# Mutating a minibinder against SecD

Target, from the preprotein translocase subunit SecD of Pseudomonadota: MRAEDILPDDMHQIEKDGTVIRKGSVGAFLANAKHWSDPATPPAERATAERDILEAFPALRALGLFEVLAVRDPALQRLLDAG

Starting binder, 70 residues: GPESLEDELVSEEDFIALFEIKAPDSAPRRLEQQLQEAVEEAKRAGNEEAARELRVLLRAVERLRERAAQ

Modelled complex:
Amino acid sequence: MRAEDILPDDMHQIEKDGTVIRKGSVGAFLANAKHWSDPATPPAERATAERDILEAFPALRALGLFEVLAVRDPALQRLLDAG
Amino acid sequence: GPESLEDELVSEEDFIALFEIKAPDSAPRRLEQQLQEAVEEAKRAGNEEAARELRVLLRAVERLRERAAQ
């Protein structure tokens, strides 16, 4: 496990627009998942959210979340399985 | 921008809405232990923001475990 794959790694903490956002953070995953699942989301924004979900996924996986938890939305689960 | 960090924080409700426990009693307590350890490590490293986010995550997992046990 590389340090950059763990959420509480201060070497991978990044700041975006004055807000502390860690690479692959749970918050980013949640926000993008909501946006991706919203049928009103424009296609270009949905594609961006999809890319960002898949970029965050390894960090959440490294925390061990998916050994205990599953996503409720089958469409989202298929996205994660394909990625 | 300096838009509020409160607007960017991890939401327990959003987490609970997105995730469910795969099986009651599988390993949610072990995940909680791992998250508690991660909180302490973040505090030791001086990373208060990481510690705060991990505490929210820990609470969300605890609530999911309680719901699954009913």
């Amino acid at each position: 496990m590389r340090a950059e794959d763990i959420l509480p790694d201060d070497m991978h903490q990044i700041e975006k627009d004055g807000t502390v956002i860690r690479k692959g953070s749970v918050g980013a995953f949640l926000a993008n998942a909501k946006h991706w699942s919203d049928p009103a989301t424009p296609p270009a924004e949905r594609a961006t959210a999809e890319r960002d979900i898949l970029e965050a996924f390894p960090a959440l996986r490294a925390l061990g979340l998916f050994e205990v938890l599953a996503v409720r939305d089958p469409a989202l689960q298929r996205l994660l399985d394909a990625g | 921008g300096p838009e509020s960090l409160e607007d960017e924080l991890v939401s327990e409700e959003d987490f609970i809405a997105l995730f469910e426990i795969k099986a009651p009693d599988s390993a949610p307590r072990r995940l909680e232990q791992q998250l508690q350890e991660a909180v302490e490590e973040a505090k030791r490293a001086g990373n208060e923001e990481a510690a705060r986010e991990l505490r929210v995550l820990l609470r969300a997992v605890e609530r999911l475990r309680e719901r699954a046990a009913q």

The site combines a hydrophobic patch, including target Val26, Phe29, Leu30 and Phe66, with a strand at target Leu69 to Val71. The binder rests helix 1 on the patch and pairs its own strand with the target's. All structures and outcomes here are computed, and none is measured. Each variant is built on the reference, the best design so far.

## The binder strand

When you put F19I into the binder, predicted affinity falls. Ile19 trades target Phe29 for Ala70, the pose shifts, and binder Leu18 loses target Phe29 and Ala33. That wider displacement may be what costs it.

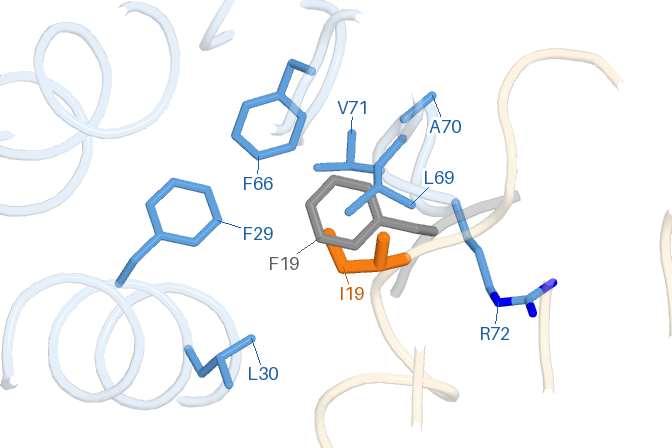
F19I, with the old side chain gray, the new one orange, and target residues including Phe29, Phe66 and Ala70 blue. Throughout, dashed lines are the polar contacts of just the one model drawn; only those that persist from model to model count as bonds in the text.

With F19V applied, binding is predicted to be maintained, and the reference stays. Val19 gives up target Phe29 and Phe66, so those aromatic contacts appear dispensable. New contacts may compensate: binder Leu35 reaches target Leu63, and binder Glu53 hydrogen-bonds to the backbone of target Val26.

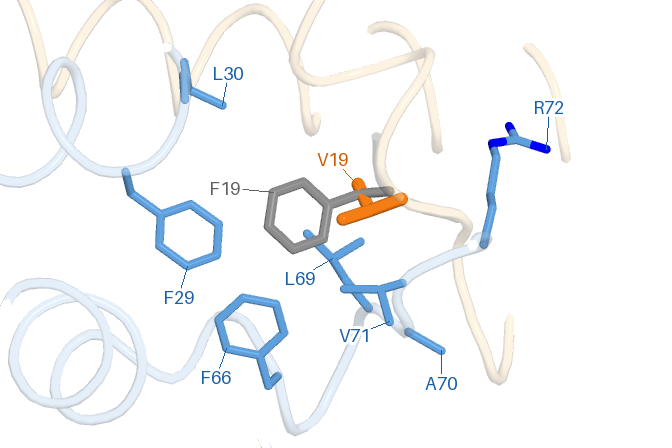
F19V beside target Phe29, Phe66, Leu69 and Val71.

The computed verdict on D14Q, I16Y, F19M and L57F together is greatly reduced binding. Gln14 removes the charge that pairs with target Lys34, and Phe57 adds bulk where leucine meets target Val26. The binder cannot be placed reliably, so no single cause emerges.

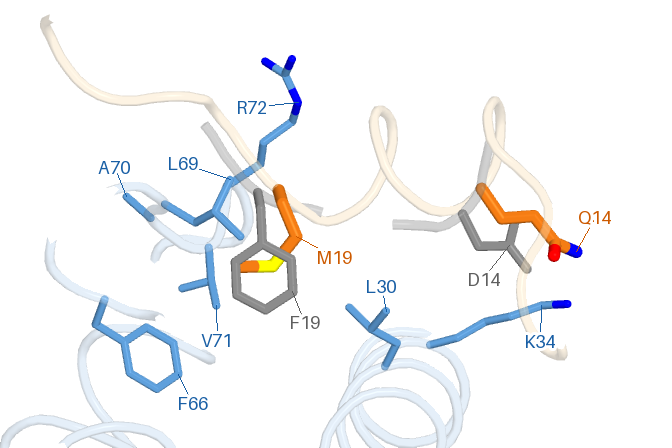
F19M and D14Q with target Leu30, Lys34, Phe66 and Leu69.

The I21P variant is predicted to bind far worse. Ile21 lies against target Leu69, whereas Pro21 only grazes it, and binder Pro28 loses target Val68. Proline may also distort the strand by constraining its backbone.

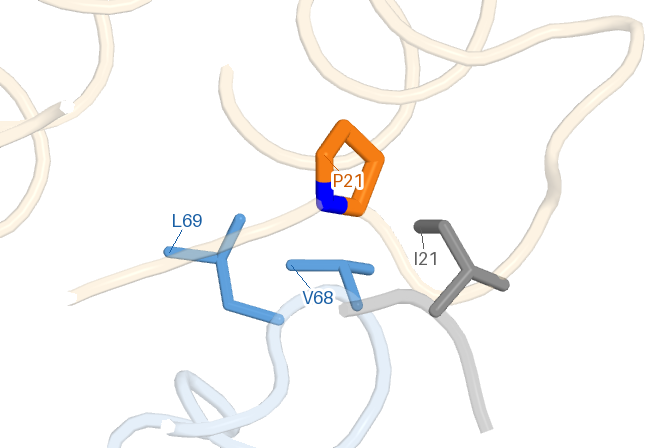
I21P beside target Val68 and Leu69.

When you put I21T and E53A into the binder, modelled affinity falls sharply. The smaller, polar Thr21 scarcely reaches target Leu69, and the pose shifts. Position 53 has no stable contact before or after. As with proline, lost hydrophobic packing at 21 is a plausible cause, though E53A may contribute.

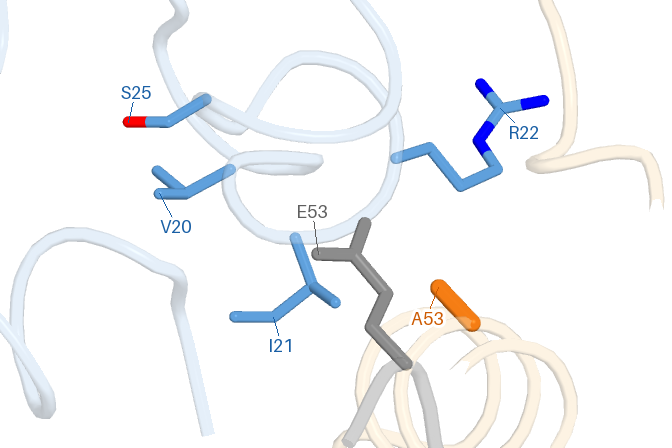
E53A with target Val20, Ile21, Arg22 and Ser25.

## The helices and the flanks of the strand

With A38Y applied, predicted binding is enhanced, and this becomes the reference. Ala38 in helix 2 makes no lasting contact, while Tyr38 reaches target Lys16 and Leu63. The ring probably helps by covering nonpolar surface that alanine leaves open.

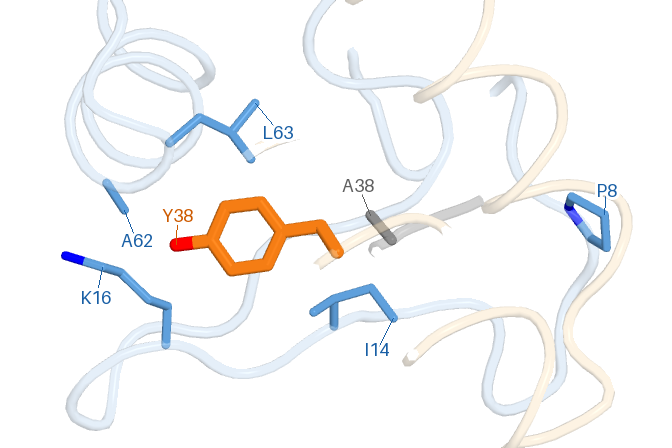
A38Y near target Ile14, Lys16 and Leu63.

The verdict on E20R with A50L is improved predicted binding, and both carry forward. Arg20 keeps the backbone hydrogen bond with target Ala70 but forfeits the salt bridge to target Arg72. In helix 3, Leu50 meets target Ile14 and Lys23, where alanine has no steady partner. The added packing may outweigh the lost charge pair, but neither mutation is tested alone.

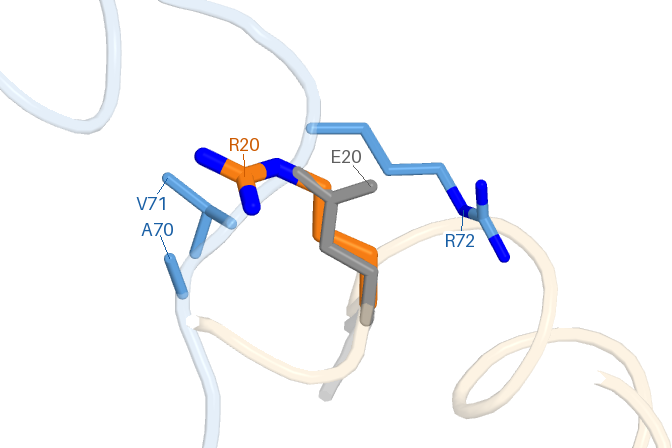
E20R beside target Ala70, Val71 and Arg72.

The variant combining E8K, F15V, A42L and N47H is expected to bind about as well, and is not kept. Lys8 makes no stable contact. Val15 retains target Leu30 but loses phenylalanine's reach to target Leu65 and Leu69. Leu42 settles against target Gln13 and Ile14, and position 47 switches its hydrogen bond from target His12 to Gln13. Gains and losses may cancel.

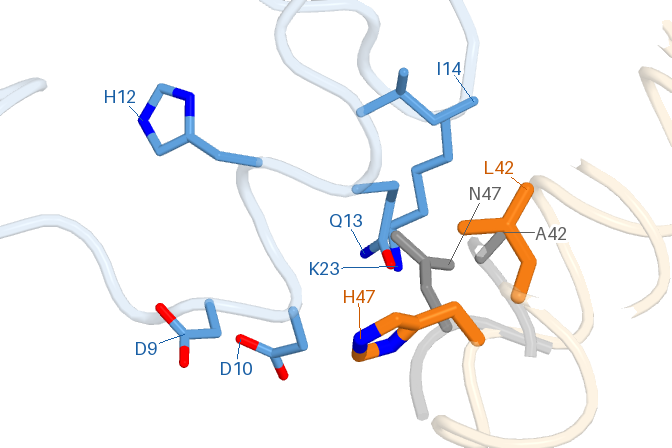
N47H and A42L near target His12, Gln13 and Ile14.

When you put F15L, A23K, Y38T and E48R into the binder, predicted affinity rises, and all four join the reference. Leu15 keeps only target Leu30, which binder Asp14 and Leu18 now also touch. Thr38 holds target Leu63 and swaps target Ile14 for Lys16, so a ring is not required there. Lys23 brushes target Glu67, and Arg48 has no steady partner. Closer packing of helix 1 may help, but the credit cannot be divided.

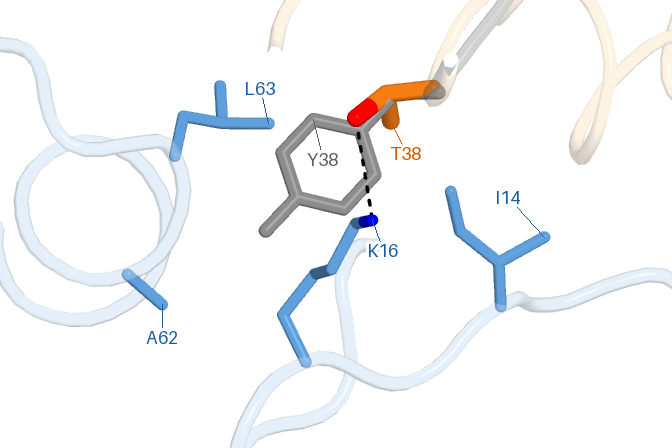
Y38T near target Ile14, Lys16 and Leu63.

With L18Y and A27L applied, modelled binding is reduced. Leu18 nestles among target Phe29, Leu30, Ala33 and Val71; Tyr18 keeps only Leu30 of these and adds target Lys34. Position 27 stays marginal. The larger, hydroxyl-bearing ring probably fits this hydrophobic hollow poorly.

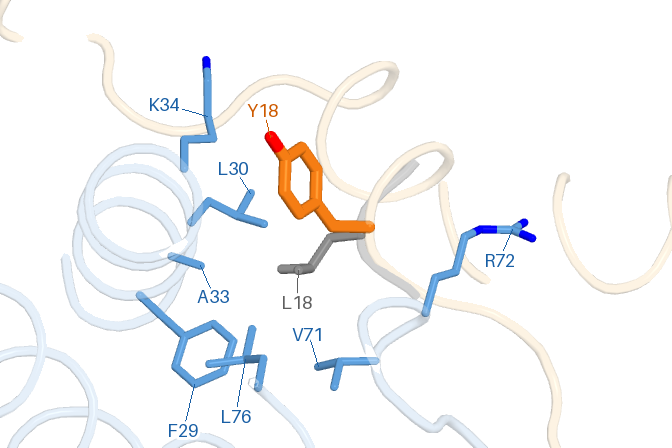
L18Y with target Phe29, Leu30, Ala33, Lys34 and Val71.

The computed verdict on P28V with N47A is improved binding, giving a new reference. Val28 keeps proline's contact with target Val68, while Ala47 exchanges a hydrogen bond to the target His12 backbone for packing against target Met11. Binder Lys23 now engages target Glu67 and Val68, and binder Leu31 regains target Leu69, suggesting a closer fit around helix 2.

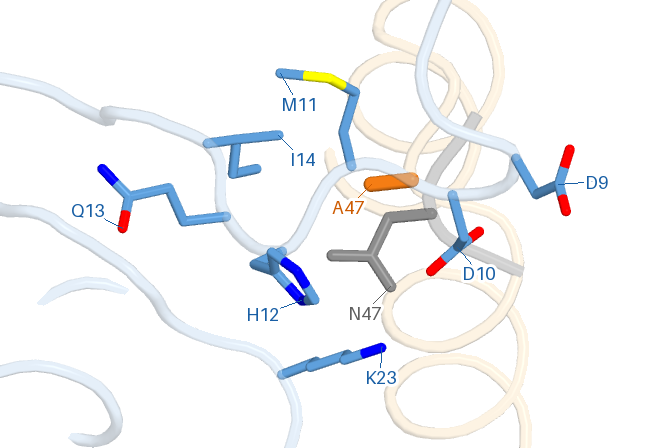
N47A near target Asp10, Met11 and His12.

The variant with L15I and L35F is predicted to bind worse. Ile15 still touches target Leu30, but neighboring binder Asp14 loses its packing against target Leu30 and Lys34. Phe35 keeps target Leu63 and drops Leu65. Both positions remain hydrophobic, so shape is the likelier problem.

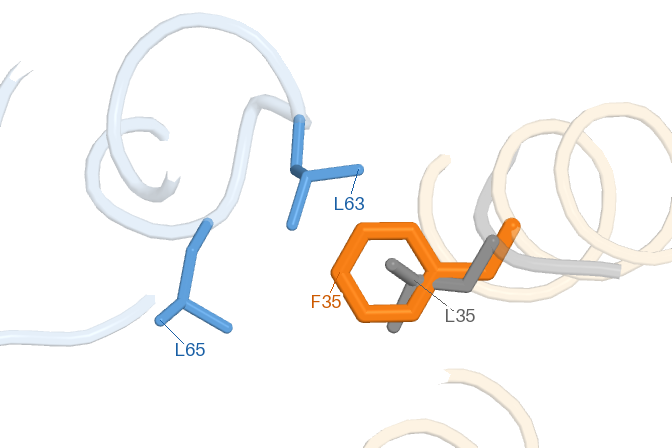
L35F beside target Leu63 and Leu65.

When you put K23A and T38A into the binder, expected affinity holds, and the reference is unchanged. Ala23 keeps target Val68 but loses Glu67, and Ala38 only skims target Leu63. The lysine and threonine side chains seem to add little in this setting.

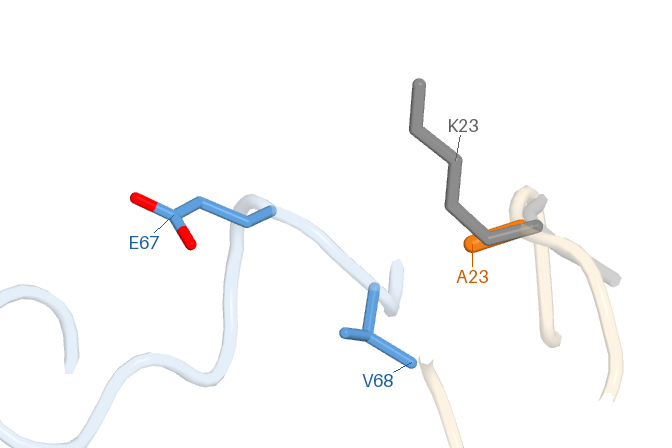
K23A beside target Glu67 and Val68.

## The strand pairing and nearby hydrophobic surface

With R20G applied, computed binding is maintained, and Arg20 stays in the reference. Glycine sheds the packing against target Ala70 and Arg72 but preserves the backbone hydrogen bond with Ala70. This position appears to work mainly through its backbone.

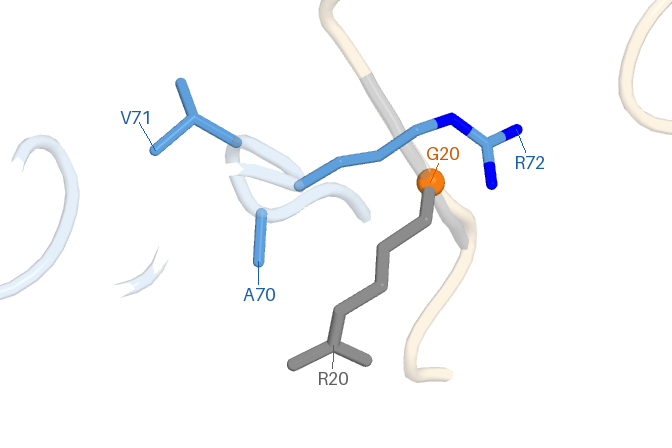
R20G beside target Ala70, Val71 and Arg72.

The verdict on D14F, F19V, E41H and L50M together is reduced predicted binding. Phe14 and His41 lose the salt bridges to target Lys34 and Lys16, respectively, though His41 bonds to the target Glu15 backbone. Val19 trades target Phe66 for Ala70, and Met50 adds target Arg22. Binder Leu15 and Leu18 both leave target Leu30. Since F19V alone is tolerated in the starting design, the lost charge pairs and looser helix 1 are likelier causes.

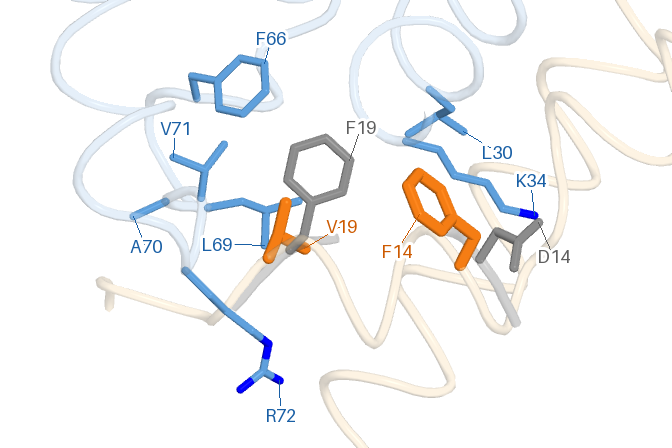
F19V and D14F with target Leu30, Lys34, Phe66 and Ala70.

The L31T variant is modelled to bind about as well, and is not adopted. Leu31 spans target Gly64, Leu65, Val68 and Leu69, while the shorter Thr31 keeps only Val68. The contacts do not explain why this costs so little.

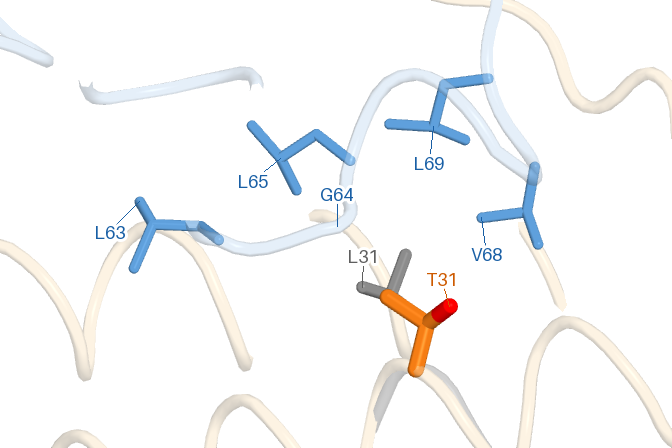
L31T near target Gly64, Leu65, Val68 and Leu69.

## The whole interface

The best design carries F15L, E20R, A23K, P28V, A38T, N47A, E48R and A50L. Its interface is confidently modelled, and it is predicted to bind far better than the start.

Final binder: GPESLEDELVSEEDLIALFRIKKPDSAVRRLEQQLQETVEEAKRAGARELARELRVLLRAVERLRERAAQ

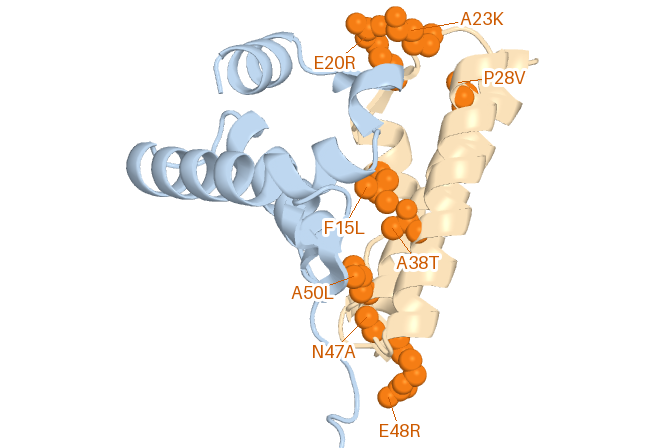
The final complex, with the target pale blue, the binder pale orange and side chains that differ from the start as orange spheres.

The predictions favor a binder whose backbone at positions 18, 20 and 22 pairs with target Arg72, Ala70 and Val68. Around that pairing they favor leucine at 18 for the hydrophobic hollow, isoleucine at 21 (although it has no steady target contact in the final model), and phenylalanine at 19, with valine tolerated in the starting design.

They also favor a wider footprint: leucines at binder 35 and 50 against target Leu63 and Ile14, and a small nonpolar residue at 47 beside target Met11. In the best design, binder Asp14, Glu41 and Arg48 complement target Lys34, Lys16 and Asp10, and binder Glu53 bonds to the target backbone from Gly24 to Gly27, though none of these is tested alone. Binder positions 20, 23, 31 and 38 tolerate smaller side chains.

The predictions argue against proline at 21 and isoleucine at 19. Less certainly, because the mutations come in groups, they disfavor threonine at 21, aromatic rings at 18 and 35, and removing the acids at 14, 41 and 53.